# Design review: a minibinder against an EcoRII C-terminal domain protein

The target was the restriction endonuclease type II EcoRII C-terminal domain-containing protein from Alteromonas lipolytica, possibly a single domain of it.

Target sequence: MSSSGNNFFDDFKSYLPTNEQLCRSSAERVIGEHKKDYVMSNFSELLEEMQEEIYKSYLKEQEVSGQKVIDEQIDKFGKINFSDVDKFLMSIFQSRKSRAGKAFEFIIRELFIRAGVPFSEQITVDGAKPDFVMPSAEYFEERPLDCMLFTAKRTLRERWRQVVTEANKSYSYFLATLDEKVTESQLKQAATHKLYIVVPAQIKESNPVYSSSYNVLSFEQFFEIHLKPALNRWAS

Starting minibinder, 70 residues: MFKEESFEGLTDEELEILIEAIKKVAKQIDPDDGWNLKKEFKKMVNKIADQLIKALPDKKEKIVKELKKL

A model of the two together, with the target as the first chain:
Amino acid sequence: MSSSGNNFFDDFKSYLPTNEQLCRSSAERVIGEHKKDYVMSNFSELLEEMQEEIYKSYLKEQEVSGQKVIDEQIDKFGKINFSDVDKFLMSIFQSRKSRAGKAFEFIIRELFIRAGVPFSEQITVDGAKPDFVMPSAEYFEERPLDCMLFTAKRTLRERWRQVVTEANKSYSYFLATLDEKVTESQLKQAATHKLYIVVPAQIKESNPVYSSSYNVLSFEQFFEIHLKPALNRWAS
Amino acid sequence: MFKEESFEGLTDEELEILIEAIKKVAKQIDPDDGWNLKKEFKKMVNKIADQLIKALPDKKEKIVKELKKL
């Protein structure tokens, strides 16, 4: 029984998989059965491959869902209701924009899991919620200054001041981003807050400002310089 | 998702509604976000135009003028 007030194109959104579902299925295709050490050593390349795979998969799912909605309208009513097409089209592109931002966070989470990185999520630290607290919430309660805090923000544009304010000089704080426009002045500001910027190796290597800044790490450098030594500490 | 058969029986008024909807969305697409949304929108519009021309060949000139120049 249809609701007389419903926009028929609203069903389009309900047919779409979540970013988490897309990320998990894409990881099976991109990572397959590669072991933890491979994932750590190739993290930057896998991140790029995952972003492309999720994007392609989402475009395919939007096409399937959109076709399903259109076919249902034609089957039931003999034609498409064109009175809401502008809202339908805009919903497609706003969903793509929203999904692109959130996909980055889910990809890093999935790659961390596949790389064997220990973490807890949704832990409040001094009024902020980093995406990951390493190695765990339990360890944070007992030895908070020995934990590593890690946040993922695809772009930093209007969020730079908030991010730097949330970084706490008492903690080891890491921010992963794809933003290529962080200035030398901003990087110096981040350094005074003990904030490390983590980027794909390709971005670090191609950006002279990032390459010359000690607090800009590739993901692989984050693993070798910070995570692996911490894993040894946390295990003792 | 919009195919030739999606436009069977399309009236002149419905074609105008569709064209105006596409133009309205084109004005709102932000060119600087991820996934290159403006390029992807143009690809989608071209595909829609191609299917419209197949369904309504007598409207080809209007469809090209209105949609292929966005």

The site was mostly helical. The binder's N-terminal loop covered target Ile70, Ile80 and Phe88, and its first helix ran along target Phe82, Val85, Asp86, Leu89 and Met90. In the following loop, binder Trp35 lay among target Tyr55, Tyr58, Arg96, Arg99 and Ala100, while the second helix faced target Phe93.

All structures and binding effects described here were computed, and none was measured. Each candidate carried mutations in the binder and was compared with the parent sequence, the best design at that point.

## The first helix and the N-terminal loop

The first candidate changed alanine 21 to glutamine, and the predicted outcome was a gain of affinity. Alanine had rested against target Val85 and Asp86. Glutamine gave up Val85 but stayed against Asp86 and hydrogen-bonded to its backbone, which a methyl side chain cannot do. That bond probably explained the gain, which came even though binder Trp35 lost contact with target Tyr58 and Arg99. Gln21 was carried forward.

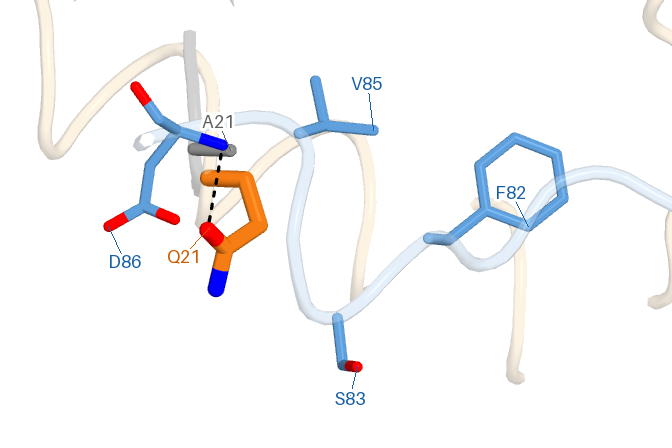
Alanine 21 to glutamine, with the old side chain in gray, the new one in orange, and target Phe82, Ser83, Val85 and Asp86 in blue. Only one of the repeated predictions is pictured each time, with dashes for its possible hydrogen bonds; the text counts only contacts that most of the models share.

With serine 6 changed to histidine, the binder was predicted to bind about as tightly as the parent sequence. Serine had only grazed target Ile70, Ile74, Ile80 and Phe82, whereas the larger ring settled against the isoleucines. Contacts elsewhere were both gained and lost, perhaps cancelling out, and the mutation was set aside.

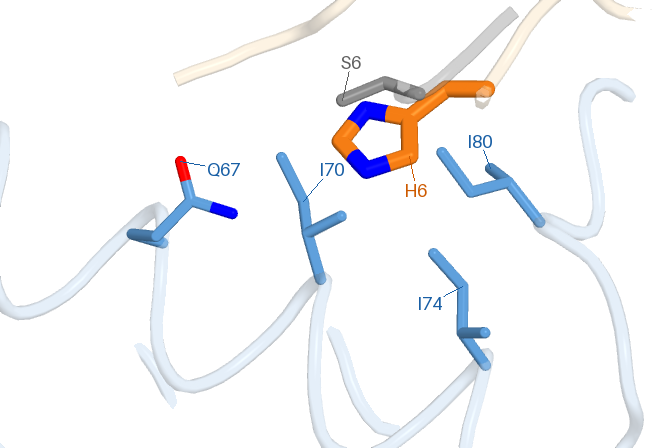
Serine 6 to histidine, beside target Gln67, Ile70, Ile74 and Ile80.

## The helices facing target Met90 and Phe93

Changing methionine 44 to isoleucine yielded a binder expected to grip the target less firmly. Methionine had reached from the second helix to target Ile92 and Phe93, but this candidate could not be placed reliably on the target. The shorter, branched side chain may have fitted poorly in this particular parent, though there were no contacts to confirm it.

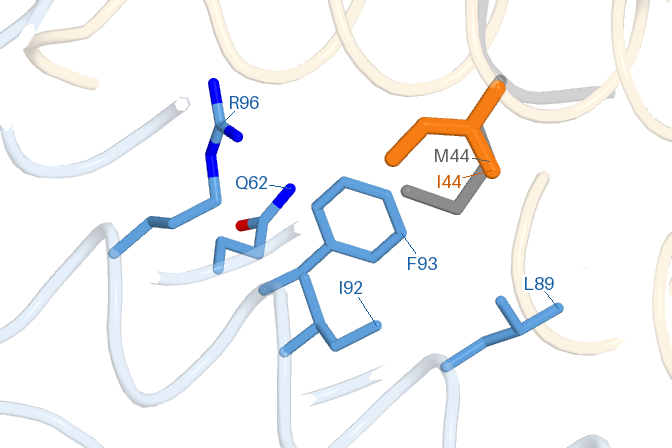
Methionine 44 to isoleucine, near target Leu89, Ile92 and Phe93.

The next candidate combined lysine 3 to leucine, leucine 10 to isoleucine, glutamine 28 to lysine and glutamate 40 to aspartate. In silico, it lowered affinity. Binder Asp40 kept the hydrogen bond to target Tyr55 and added a salt bridge to target Arg96, and Lys28 stayed on target Met90. However, binder positions 3 and 10 let go of target Gln67 and Phe82, and binder Met1 lost packing against target Glu63, Gly66 and Phe88. These losses may have outweighed both the salt bridge and some new packing by binder Phe2.

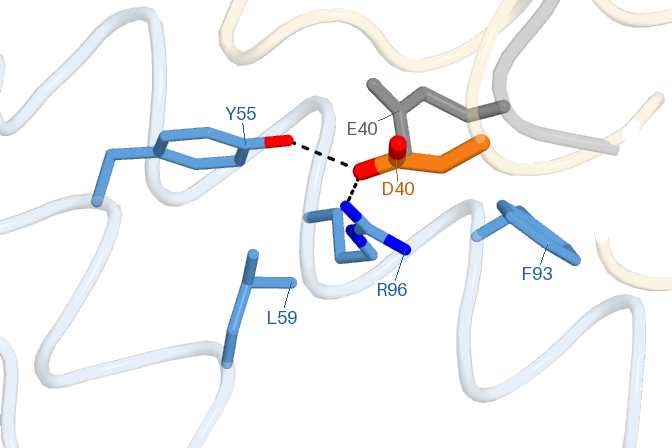
Glutamate 40 to aspartate, with target Tyr55, Leu59, Phe93 and Arg96.

Under glutamine 21 to arginine, phenylalanine 41 to isoleucine, methionine 44 to leucine and lysine 68 to leucine, the interaction was predicted to be strongly disfavored. No dependable bound structure emerged. The set replaced the residue bonded to the backbone of target Asp86 and altered the packing on target Phe93. Either seemed a likelier cause than replacing binder Lys68, which had made no lasting contact.

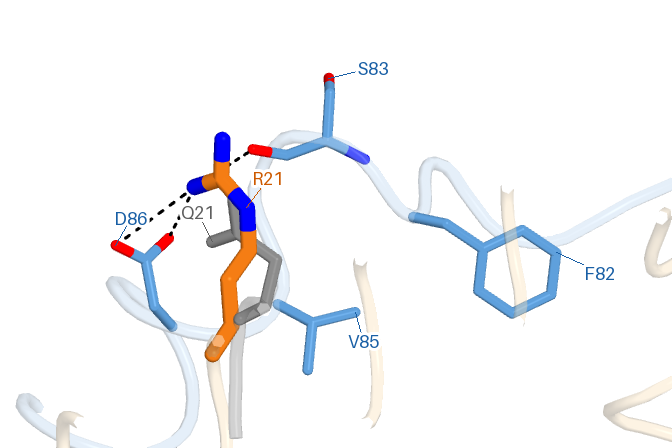
Glutamine 21 to arginine, with target Phe82, Ser83, Val85 and Asp86.

For phenylalanine 2 to arginine, glutamine 28 to asparagine, glutamate 40 to isoleucine and methionine 44 to threonine, the predicted outcome was a large loss of affinity. The binding geometry became uncertain. Binder Phe2 had occupied the hydrophobic patch of target Ile70, Ile80 and Phe88, plausibly a poor home for a charge, but the other mutations also replaced contacting residues.

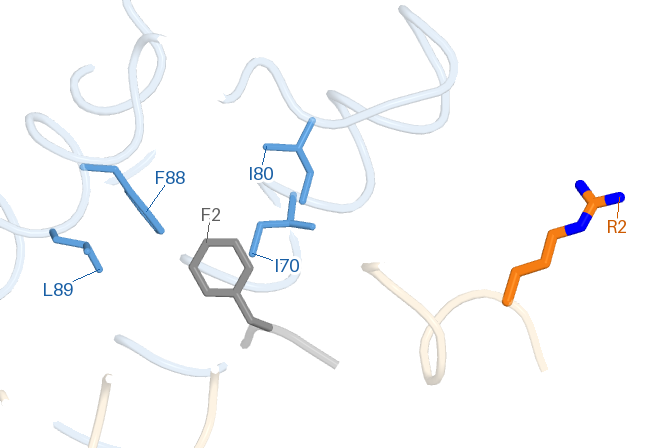
Phenylalanine 2 to arginine, overlaid on the parent's pose, with target Ile70, Ile80, Phe88 and Leu89.

With glutamate 14 to glutamine, glutamine 28 to glutamate, isoleucine 29 to leucine and aspartate 33 to glutamate, the binder was predicted to bind far more loosely. In the parent, binder Glu14 and Asp33 had formed salt bridges to target Lys79 and Lys97. Neutralizing position 14 may have contributed, but without a trustworthy complex the cause remained open.

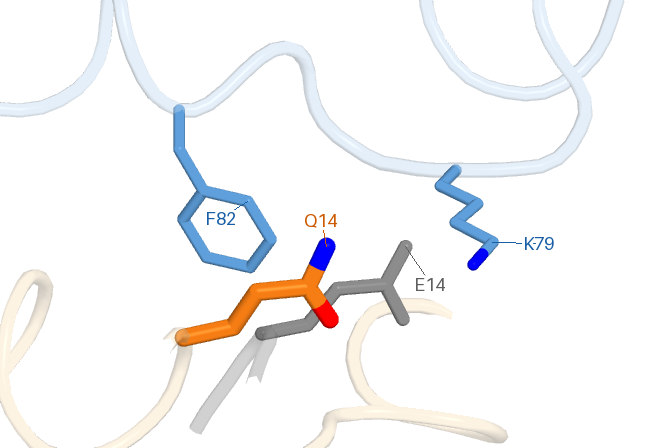
Glutamate 14 to glutamine, beside target Lys79 and Phe82.

## The loops and the second helix

Changing aspartate 32 to tyrosine gave a binder modelled to hold the target less firmly. Aspartate had only brushed target Arg157, and the ring now lay against it. Binder Asp30 and Trp35 also gained contacts, while binder Lys24 lost its packing on target Asp86. These changes did not readily explain the loss.

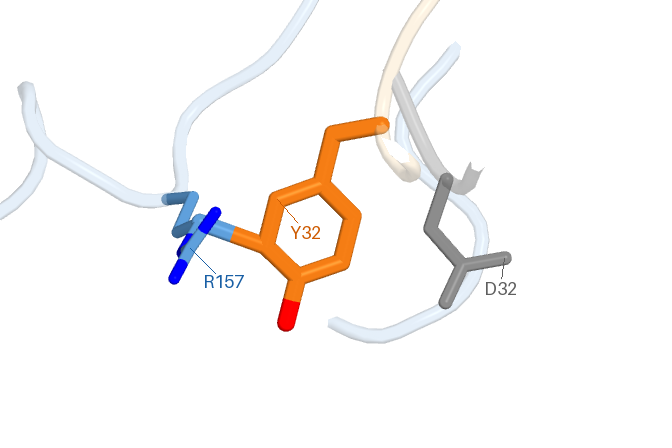
Aspartate 32 to tyrosine beside target Arg157, with the parent binder overlaid on the new pose.

Another candidate combined serine 6 to histidine, leucine 10 to methionine, leucine 37 to aspartate and glutamine 51 to alanine. Computed affinity rose greatly. Binder His6 again met target Ile70, Ile74 and Ile80, Met10 kept leucine's contact with target Phe82, and position 51 remained off the interface. Binder Leu37 had touched target Phe93 and Lys97; aspartate kept Phe93 and formed a salt bridge with target Arg96, to which the backbone of binder Trp35 also gained a hydrogen bond.

Since His6 alone had made little difference, the new charge pair was a plausible contributor, although no candidate isolated it. All four mutations entered the parent sequence.

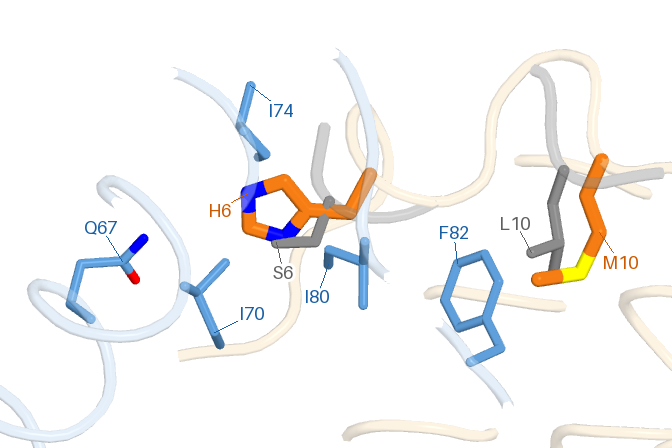
Serine 6 to histidine and leucine 10 to methionine, with target Ile70, Ile74, Ile80 and Phe82.

When methionine 44 to isoleucine was tried on this new parent, the interaction was predicted to be favored. Isoleucine kept methionine's contact with target Phe93 and dropped target Ile92, so added contact did not explain the gain. The same mutation had been harmful earlier, suggesting that its fit depended on the surrounding sequence, possibly Asp37 in the same binder helix. Ile44 was retained.

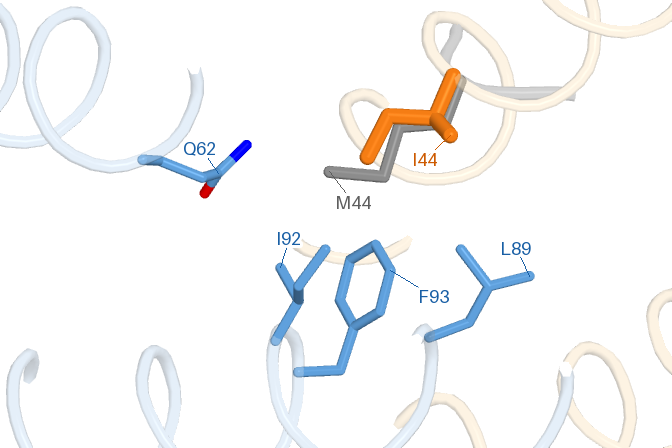
Methionine 44 to isoleucine, with target Gln62, Leu89, Ile92 and Phe93.

For glutamate 40 to arginine, the prediction was a large loss of affinity. Glutamate had hydrogen-bonded to target Gln62 and lain against target Phe93 and Arg96. Arginine kept Gln62 and Phe93, reached target Leu59 and bonded to the backbone of target Ile92, but left Arg96. Reversing the charge near that arginine probably cost more than the new contacts returned.

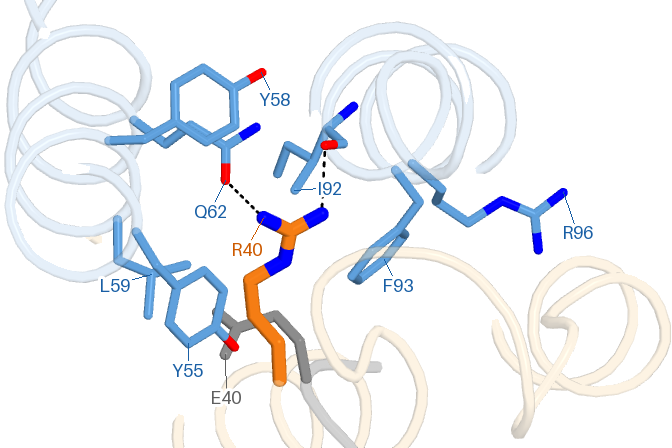
Glutamate 40 to arginine, among target Leu59, Gln62, Ile92, Phe93 and Arg96.

## Around target Phe82 and Lys97

With leucine 18 changed to tyrosine, modelled binding was much looser. Both side chains packed from the first helix onto target Phe82 and Val85, but binder Gln21 lost its hydrogen bond to the backbone of target Asp86, and binder Met1 left target Ile92. The bulkier, more polar ring may have disturbed the seating of the helix.

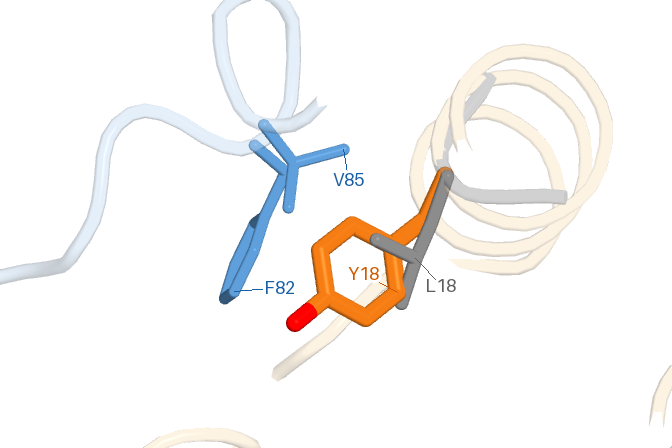
Leucine 18 to tyrosine, beside target Phe82 and Val85.

Together, phenylalanine 7 to glutamine, leucine 18 to arginine, isoleucine 22 to leucine and glutamate 40 to glutamine yielded a far weaker predicted grip. The binder had no reliable placement. Its Phe7 and Leu18 had both covered target Phe82, so polar replacements probably spoiled that hydrophobic cluster. Removing the negative charge near target Arg96 may have added to the loss.

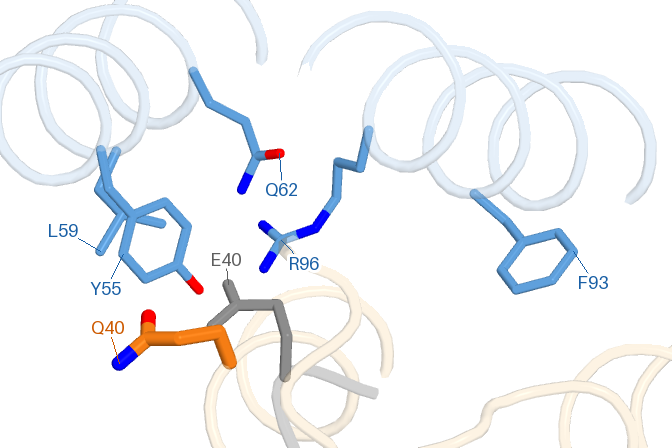
Glutamate 40 to glutamine, with target Tyr55, Gln62, Phe93 and Arg96.

In silico, phenylalanine 2 to methionine, leucine 18 to arginine, valine 25 to lysine and phenylalanine 41 to glutamine lowered affinity sharply. No credible complex was obtained. Every replaced residue had supplied nonpolar packing, including binder Val25 against target Asp86, Leu89 and Met90. Burying charged or polar groups along this face was probably costly, though no single mutation could be blamed.

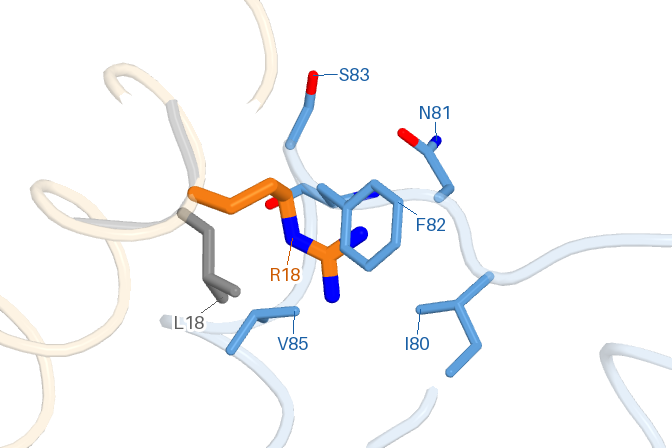
Leucine 18 to arginine, overlaid on the parent's pose, with target Ile80, Phe82 and Val85.

Under aspartate 33 to tyrosine, the interaction was expected to be strongly disfavored. Aspartate had hovered at the edge of target Arg96, Lys97 and Arg154, whereas tyrosine packed directly on Lys97. Binder Met1 lost packing on target Gln67, as did binder Leu18 on target Phe82. A negative charge may have suited this basic patch even without close contact.

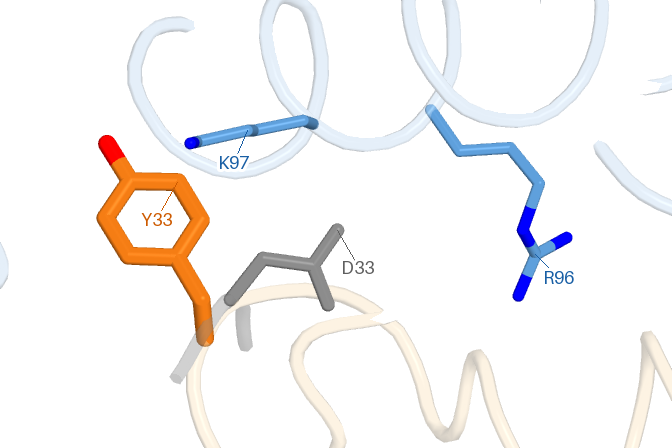
Aspartate 33 to tyrosine, beside target Arg96 and Lys97.

For glutamate 14 to serine, glutamine 21 to alanine, aspartate 32 to asparagine and isoleucine 44 to alanine, the predicted outcome was a large drop in affinity. Ser14 lost the salt bridge to target Lys79, and Ala21 the hydrogen bond to target Asp86. Asn32 exchanged a salt bridge with target Arg157 for a backbone hydrogen bond, and Ala44 no longer reached target Phe93. The losses plausibly accumulated, but their shares could not be separated.

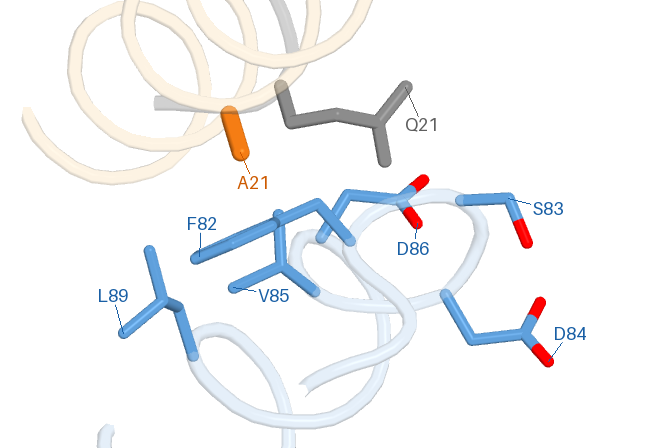
Glutamine 21 to alanine, with target Ser83, Val85 and Asp86.

## The whole interface

The best design carried His6, Met10, Gln21, Asp37, Ile44 and Ala51. It was predicted to bind far better than the starting design, and its interface was modelled with confidence.

Final sequence: MFKEEHFEGMTDEELEILIEQIKKVAKQIDPDDGWNDKKEFKKIVNKIADALIKALPDKKEKIVKELKKL

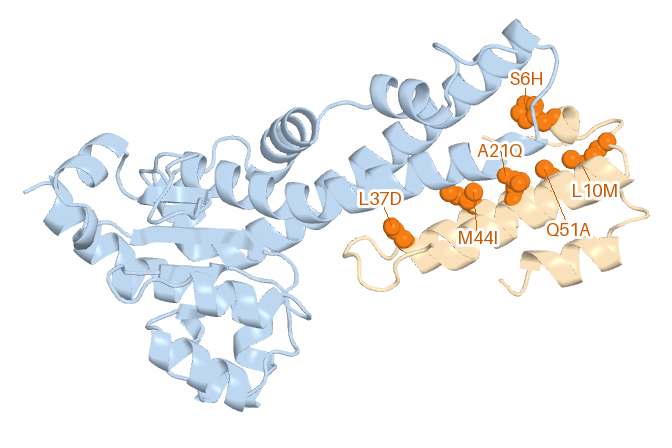
The final complex, with the target in pale blue, the binder in pale orange and side chains that differ from the start as orange spheres.

The predictions favored a hydrophobic face running along the site: binder Phe2 on target Ile70, Ile80 and Phe88; binder Phe7, Met10, Ile17 and Leu18 around target Phe82; binder Val25 on target Leu89 and Met90; and binder Ile29, Phe41 and Ile44 around target Phe93. The large ring of binder Trp35 extended this face to target Tyr55 and Tyr58. Isoleucine at binder position 44 was preferred only in the later parent sequence.

Around that face, they favored glutamine at binder position 21, bonded to the backbone of target Asp86, and acids opposite the target's basic residues. Binder Glu14, Asp30, Asp32 and Asp37 paired with target Lys79, Lys97, Arg157 and Arg96, respectively, with binder Asp33 and Glu40 near the same basic patch as Asp37. The predictions argued against tyrosine at binder positions 18, 32 and 33, arginine at 40, and combinations that put charged or polar side chains into the hydrophobic face.